Nanobody design against aspartyl/glutamyl-tRNA amidotransferase subunit B

The surface covered by this nanobody was a mostly helical face of aspartyl/glutamyl-tRNA(Asn/Gln) amidotransferase subunit B from Thermodesulfobacteriota, with hydrophobic side chains set among charged ones. Every structure and binding effect described here was computed, not measured.

Target sequence: MANWISTHLSPILRERNQTLGESCLSADRFAHLLTMLEKGVINAHGAKEVLLQLLEQNESPEKLVEKGHFRQVSNTTELEAIIDRVIADHPSDVEDFRKGNGKVLGFLMGLAMKASRGKANPKLLKETFTKRLA

Starting nanobody: QVQLQESGGGLVQAGGSLRLSCAASGTIGSIIAMGWYRQAPGKEREFVATISDSGRTDYADSVKGRFTISRDNAKNTVYLQMNSLKPEDTAVYYCAVLANPRADPDIGDNYWGQGTQVTVSS

Structure prediction before any mutation:
Amino acid sequence: MANWISTHLSPILRERNQTLGESCLSADRFAHLLTMLEKGVINAHGAKEVLLQLLEQNESPEKLVEKGHFRQVSNTTELEAIIDRVIADHPSDVEDFRKGNGKVLGFLMGLAMKASRGKANPKLLKETFTKRLA
Amino acid sequence: QVQLQESGGGLVQAGGSLRLSCAASGTIGSIIAMGWYRQAPGKEREFVATISDSGRTDYADSVKGRFTISRDNAKNTVYLQMNSLKPEDTAVYYCAVLANPRADPDIGDNYWGQGTQVTVSS
Repeated sequence: MANWISTHLSPILRERNQTLGESCLSADRFAHLLTMLEKGVINAHGAKEVLLQLLEQNESPEKLVEKGHFRQVSNTTELEAIIDRVIADHPSDVEDFRKGNGKVLGFLMGLAMKASRGKANPKLLKETFTKRLA
Repeated sequence: QVQLQESGGGLVQAGGSLRLSCAASGTIGSIIAMGWYRQAPGKEREFVATISDSGRTDYADSVKGRFTISRDNAKNTVYLQMNSLKPEDTAVYYCAVLANPRADPDIGDNYWGQGTQVTVSS
């Protein structure tokens, strides 16, 4: 949390020659953004983009995340739907994985990232693929 | 942890070519897949190409036959060769890397670069 201040917030303010008091950002809205990042609702790239907007607007982090389509796919139901579709579309690759070709998992995960337009939570994706294909 | 640096963007006439590069550095564990996405003004980010750690590739239909993704595992670098460029290819291109960070090697993470602008003039 504090690392985000020194790594991202302070450099942005310095580049803009702006104090925090001159911006639209409040402590509550910044903490809300960081909570969303910690919970995996957004990734670091999305969080940085939302932070730039929070400095310019009094909008909530949640609305900016939705408006910008930064929300990760992290709940089990959404991940399972993506994985089931990849499995259904690539039966020979799935069979190769089950026969012991572990390198196929990287390809299948890449396809799932494509299907989610880069928004799938990679930790949960790997865990769920492993369960489905076990 | 993982830092991504894109390069190779710029302005090019329609029909021309560009080659994008993205080097991954930092506390890299194993790289599972690398890829490219793009975002035009006012549009959602869209998939362009991916390459797995085994070298298997996939492409968006709109770029098949014109774009080629490749990687140099020794340099942790992914490339996108873009030929026969069209004005509709104009976008910010983002590198994406799916990797297991060294701090937690059993957890994959998806890292994004800052983007490089590609502008194709008619």

Residues were numbered sequentially along each chain, without an antibody numbering scheme. All mutations were in the binder, and each variant was built on and compared with the best design so far. The starting nanobody could not be placed on the target with confidence.

The first variant combined I32H in CDR1 with S52W, D53W and D58E in CDR2, and the predicted effect was negative. The binder lacked a reliable pose both before and after gaining these larger side chains, so no contact could explain the decline.

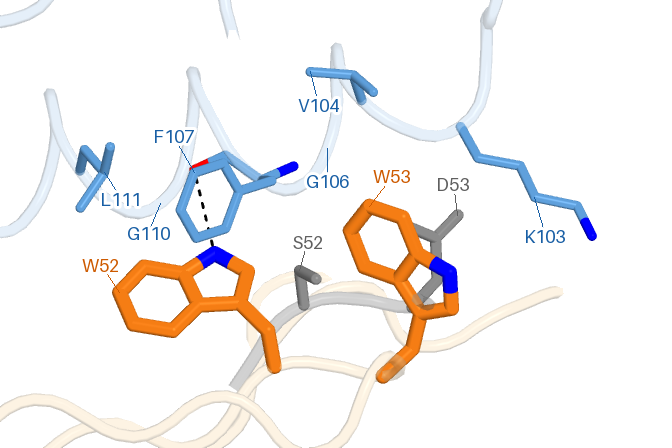
D53W and S52W near target Lys103, Gly106 and Phe107, with old side chains in gray, new ones in orange and target residues in blue. In every panel, a dashed line is a polar contact in that particular model; a bond that most other predictions lack is treated as absent in the text.

Pairing D53P with Y59R in CDR2 also had a negative predicted effect. Proline restricts the backbone and arginine adds positive charge, but with the placement still uncertain, neither could be tied to the result.

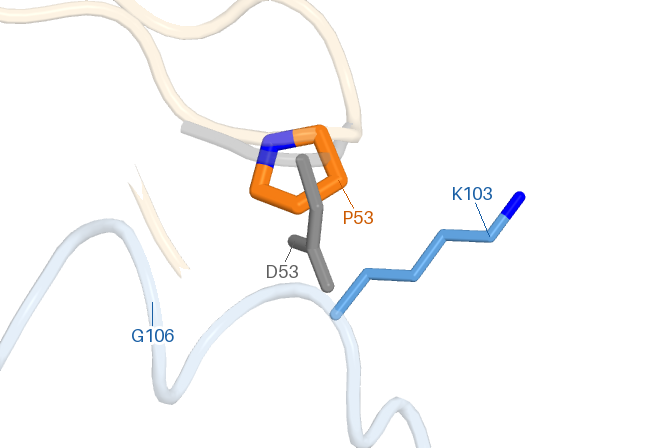
D53P with target Lys103 and Gly106.

For T57G, D58R and Y59Q in CDR2, together with D109F in CDR3, the predicted effect was negative. Two acidic side chains were removed, no dependable interface appeared, and the starting sequence was kept.

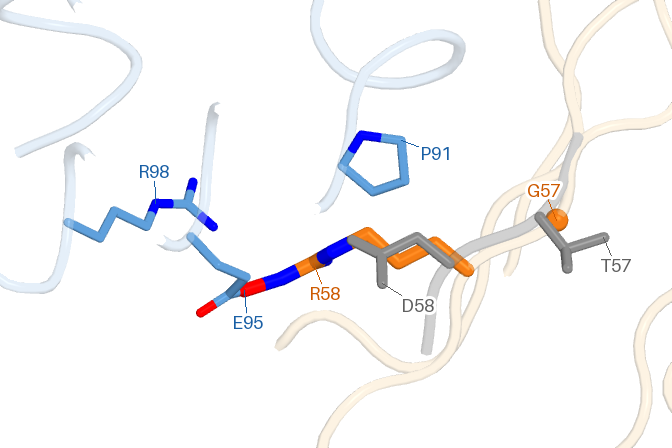
D58R and T57G near target Pro91, Glu95 and Arg98, with the old binder overlaid on the new pose.

The CDR1 mutations I32D and A33N had a large positive predicted effect. The binder now took up a defined pose, with Asp32 forming a salt bridge to target Lys126. Binder Asn33 hydrogen-bonded to the backbone of target Gly106 and lay against Gly110. Glycines leave a helix backbone exposed, which probably suited a short amide side chain. The two polar residues appeared to fix the binder's position, although their separate shares were unknown. Both were carried forward.

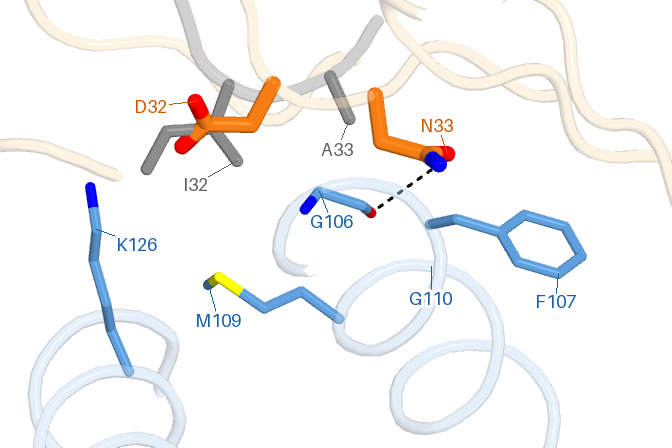
I32D and A33N with target Gly106, Gly110 and Lys126.

T57W, made alone in CDR2, gave a positive predicted effect. Threonine had only grazed target Phe107, and the much larger tryptophan did no more, so the contacts did not account for the gain. This variant became the best design so far.

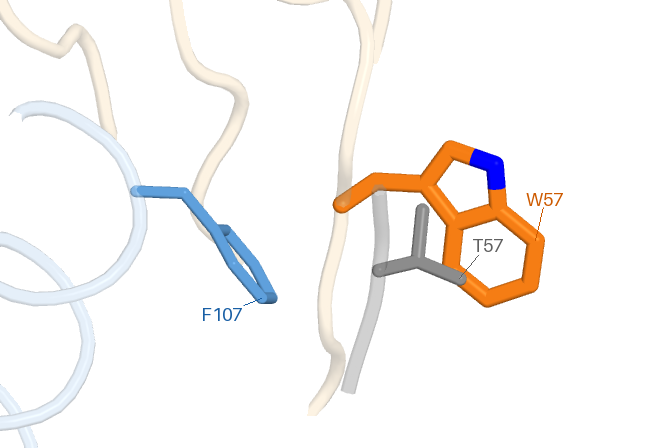
T57W beside target Phe107.

With S52V, S54Q and W57L in CDR2 and L98F in CDR3, the predicted effect was strongly negative. Binder Ser52 had rested on target Phe107, Ser54 on Lys103, and Leu98 on the hydrophobic patch of Met109, Met113 and Pro122, while Trp57 had been marginal. Afterwards the pose was no longer reliable. Extra bulk at close contacts may have crowded the interface, but no single mutation could be blamed.

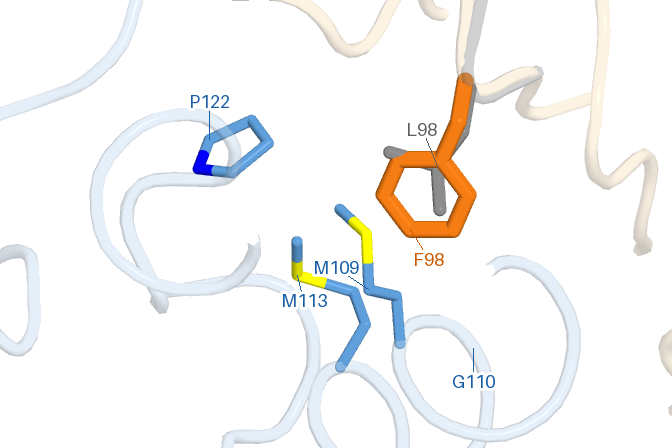
L98F with target Met109, Met113 and Pro122.

A large negative predicted effect followed from D32P, N33S, W57T and N100S, which spanned all three CDRs. The binder again lost its defined placement. Trp57 and Asn100 had made only faint contacts, so the likelier cause lay in CDR1. Proline could not replace the salt bridge from Asp32 to target Lys126, and serine may have been too short to reach the Gly106 backbone.

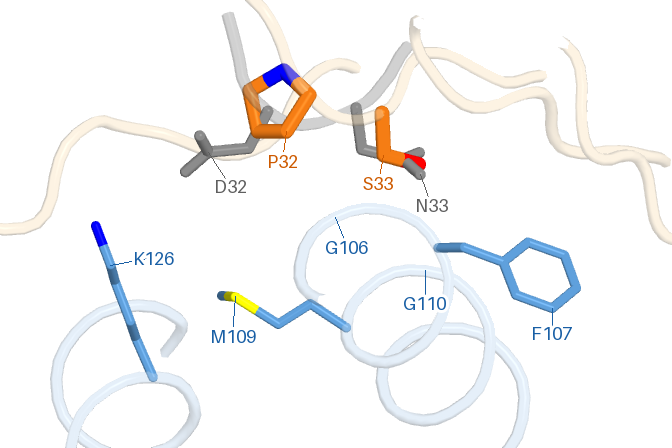
D32P and N33S with target Gly106, Gly110 and Lys126.

N100Y and N110F placed two aromatic residues in CDR3, with a negative predicted effect. Binder Tyr100 pressed against target Lys126, which asparagine had only brushed, and Phe110 kept the contact with Met113 while adding Gly118. However, binder Asp32 lost its salt bridge to Lys126 and Asp53 left Lys103. The added packing apparently did not make up for these losses.

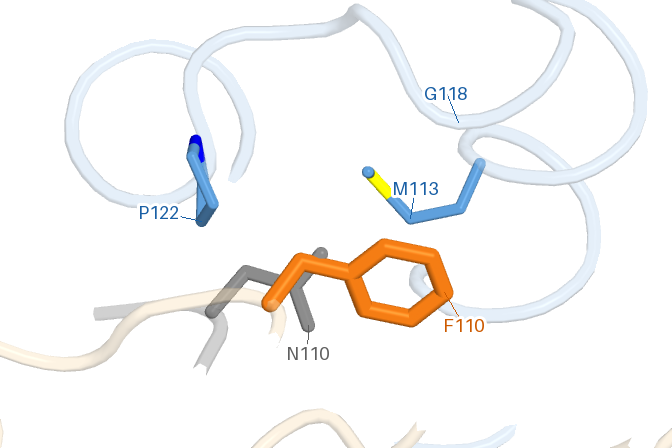
N110F with target Met113, Gly118 and Pro122.

The predicted effect of R56N in CDR2 with D109G in CDR3 was negative. Binder Arg56 had formed salt bridges with target Asp93 and Asp96 while lying against Phe107. The shorter, neutral asparagine kept only the Phe107 contact, and binder Asp53 also came away from Lys103. Position 109 touched target Pro122 only lightly with either residue, which made the missing salt bridges the more plausible explanation.

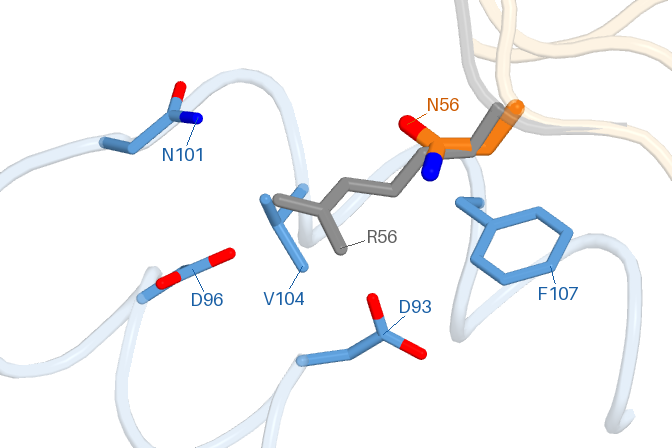
R56N with target Asp93, Asp96 and Phe107.

D53E and D58E each lengthened a CDR2 acid by one carbon, and the predicted effect was sharply negative. Binder Asp53 had lain against target Lys103, and Asp58 had packed on Leu111 and formed a salt bridge with Lys114. With the glutamates, no trustworthy pose remained. Since the charges were unchanged, side-chain length probably mattered at one or both positions.

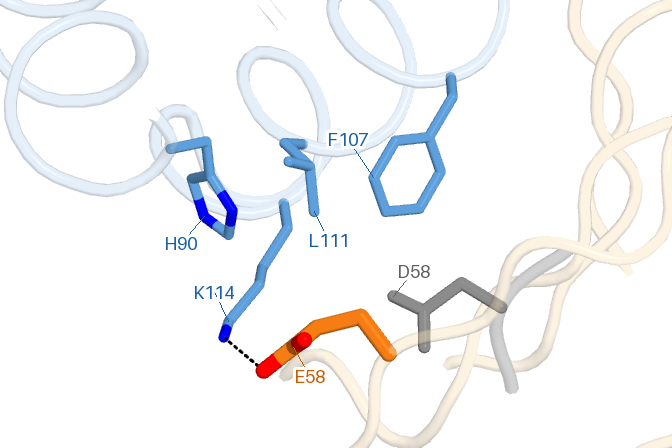
D58E with target Phe107, Leu111 and Lys114.

Combining D53N and R56K in CDR2 with L98F and G108L in CDR3 produced a large negative predicted effect. Binder Lys56 still reached target Asp93 and Phe107 but not Asp96, suggesting that one amino group could not span the acidic pair as arginine's broad guanidinium had. Asn53 kept only a faint contact with target Lys103, and Phe98 met the same hydrophobic patch as leucine. Binder Leu108 packed on target Lys126, whereas glycine had just grazed Pro122. The salt bridge from binder Asp32 and the packing of framework Tyr37 on target Arg117 also disappeared, so the cost could not be assigned to one mutation.

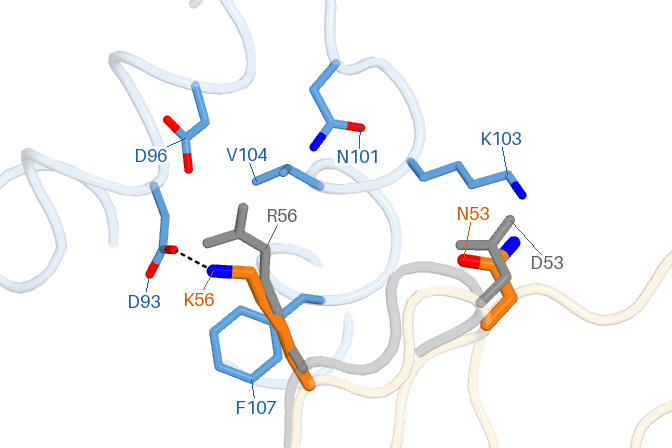
R56K and D53N with target Asp93, Asp96, Lys103 and Phe107.

When R56Y and D58I replaced two CDR2 charges with hydrophobic side chains, the predicted effect was strongly negative. Binder Tyr56 packed on target Lys103, Val104 and Phe107, and Ile58 on Phe107, Gly110 and Leu111, but the salt bridges to Asp93, Asp96 and Lys114 were gone. The pose shifted, giving binder Tyr59 a backbone hydrogen bond to target Lys114 and costing Tyr37 its bond to the Met113 backbone, among other exchanges. Covering the hydrophobic surface seemed a poor substitute for pairing with the charges around it.

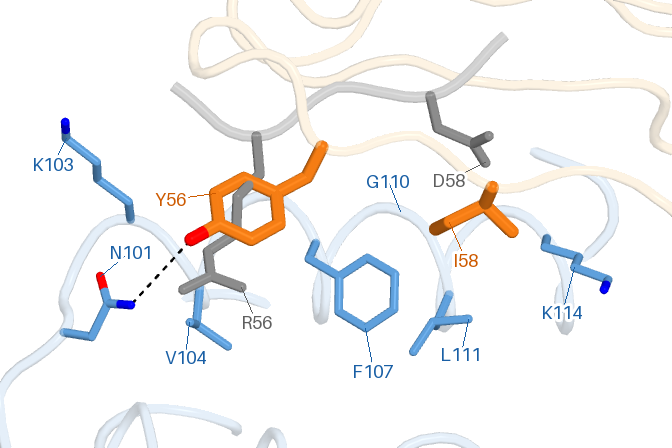
R56Y and D58I with target Lys103, Phe107, Leu111 and Lys114.

On its own, N100Y in CDR3 had a large negative predicted effect. The tyrosine gave up asparagine's light touch on target Lys126 and settled on Met109, while binder Asn33 lost its hydrogen bond to the Gly106 backbone. Both variants carrying Tyr100 had thus lost a polar CDR1 contact, which suggested that a large ring here interfered with that loop.

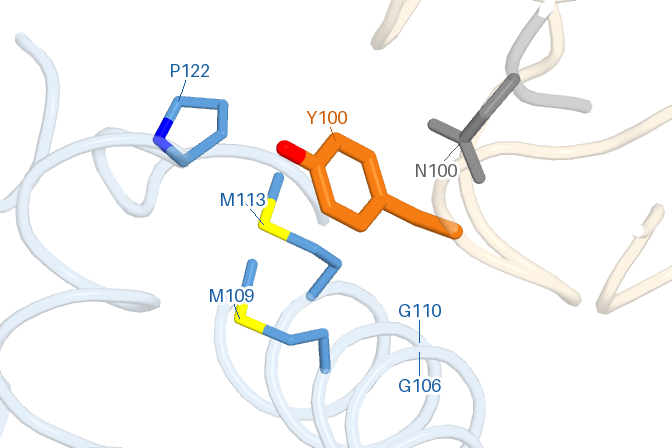
N100Y near target Gly106, Met109 and Met113, with the old binder overlaid on the new pose.

For W57T in CDR2 with I107S, G108L and N110M in CDR3, the predicted effect was positive. Binder Leu108 packed on target Pro122 and Lys126, where glycine had offered almost nothing, and this time the Asp32 salt bridge survived. Binder Met110 kept the contact with target Met113 and added a backbone hydrogen bond to Asn43. Position 57 still only grazed target Phe107, and position 107 had no stable contact before or after. Elsewhere, binder Asp58 gained packing on Phe107, Asp53 left Lys103, and Asp106 came close to the like-charged target Glu127. Better CDR3 packing was a plausible source of the gain, though no mutation was isolated and Leu108 had also appeared in a poorer variant. All four mutations were carried forward.

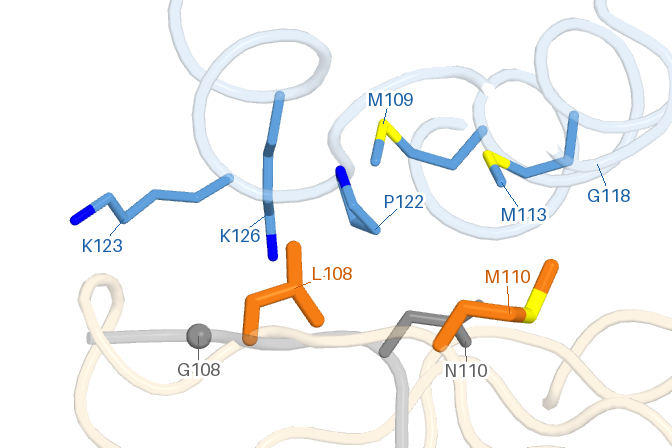
N110M and G108L with target Met113, Pro122 and Lys126.

N33G in CDR1 with L108R in CDR3 gave a strongly negative predicted effect. Without a side chain, binder position 33 lost its hold on target Gly106 and Gly110. Binder Arg108 still touched target Lys126 but brought a positive charge beside it and left Pro122. The salt bridges from binder Asp32 to Lys126 and from Arg56 to Asp96 also broke, and new packing of framework Tyr94 on target His45 did not compensate. Both the missing hydrogen bond and charge repulsion may have contributed.

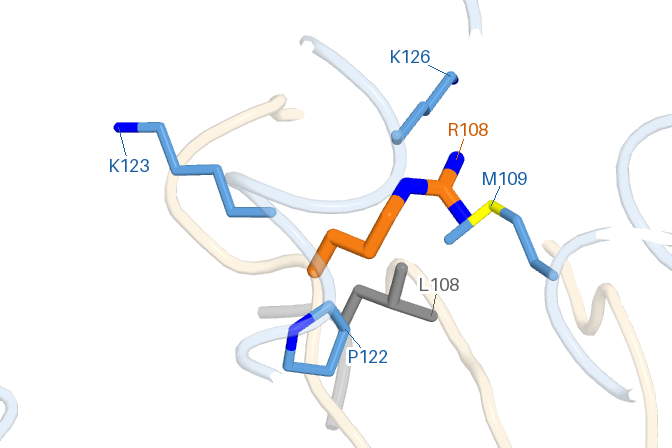
L108R with target Pro122, Lys123 and Lys126.

The best design overall carried I32D, A33N, I107S, G108L and N110M, with position 57 back at threonine. Its predicted binding was far better than that of the start, and its interface was modelled with moderate confidence.

Final nanobody: QVQLQESGGGLVQAGGSLRLSCAASGTIGSIDNMGWYRQAPGKEREFVATISDSGRTDYADSVKGRFTISRDNAKNTVYLQMNSLKPEDTAVYYCAVLANPRADPDSLDMYWGQGTQVTVSS

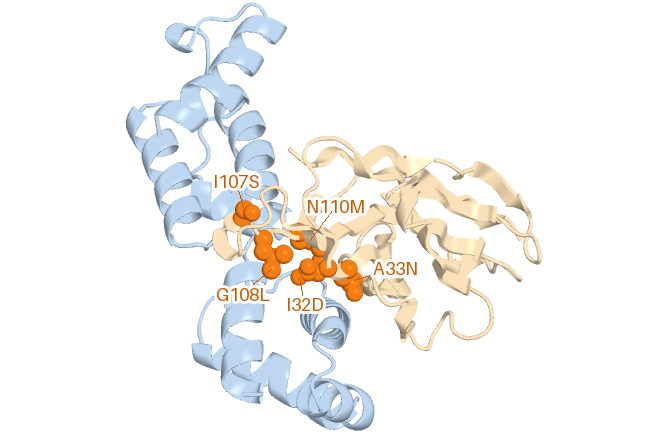
The whole final complex, with the target in pale blue, the binder in pale orange and side chains that differ from the start as orange spheres.

Taken together, the predictions favored a binder that paired with the charges around the target's hydrophobic patch. In CDR1, that meant aspartate at 32 for target Lys126 and asparagine at 33 for the Gly106 backbone. In CDR2, it meant arginine at 56 to span target Asp93 and Asp96, a short acid at 58 for Lys114, and a small serine at 52 against Phe107. In CDR3, leucines at 98 and 108 and methionine at 110 covered target Met109, Met113 and Pro122, while Asp109 hydrogen-bonded to Asn43. The framework contributed through residues that were never varied: Tyr37 bonded to the backbone of target Met113 and Lys114, Glu44 paired with Arg117, Phe47 packed on Lys114, and Trp112 on His45.

The predictions argued against tyrosine at binder position 100, positive charge beside target Lys126, longer acids at 53 and 58 together, and trading salt bridges for hydrophobic bulk. Most of these lessons came from combined mutations, but the pattern recurred: added packing was favored only when the polar contacts of binder residues 32, 33, 56 and 58 stayed intact.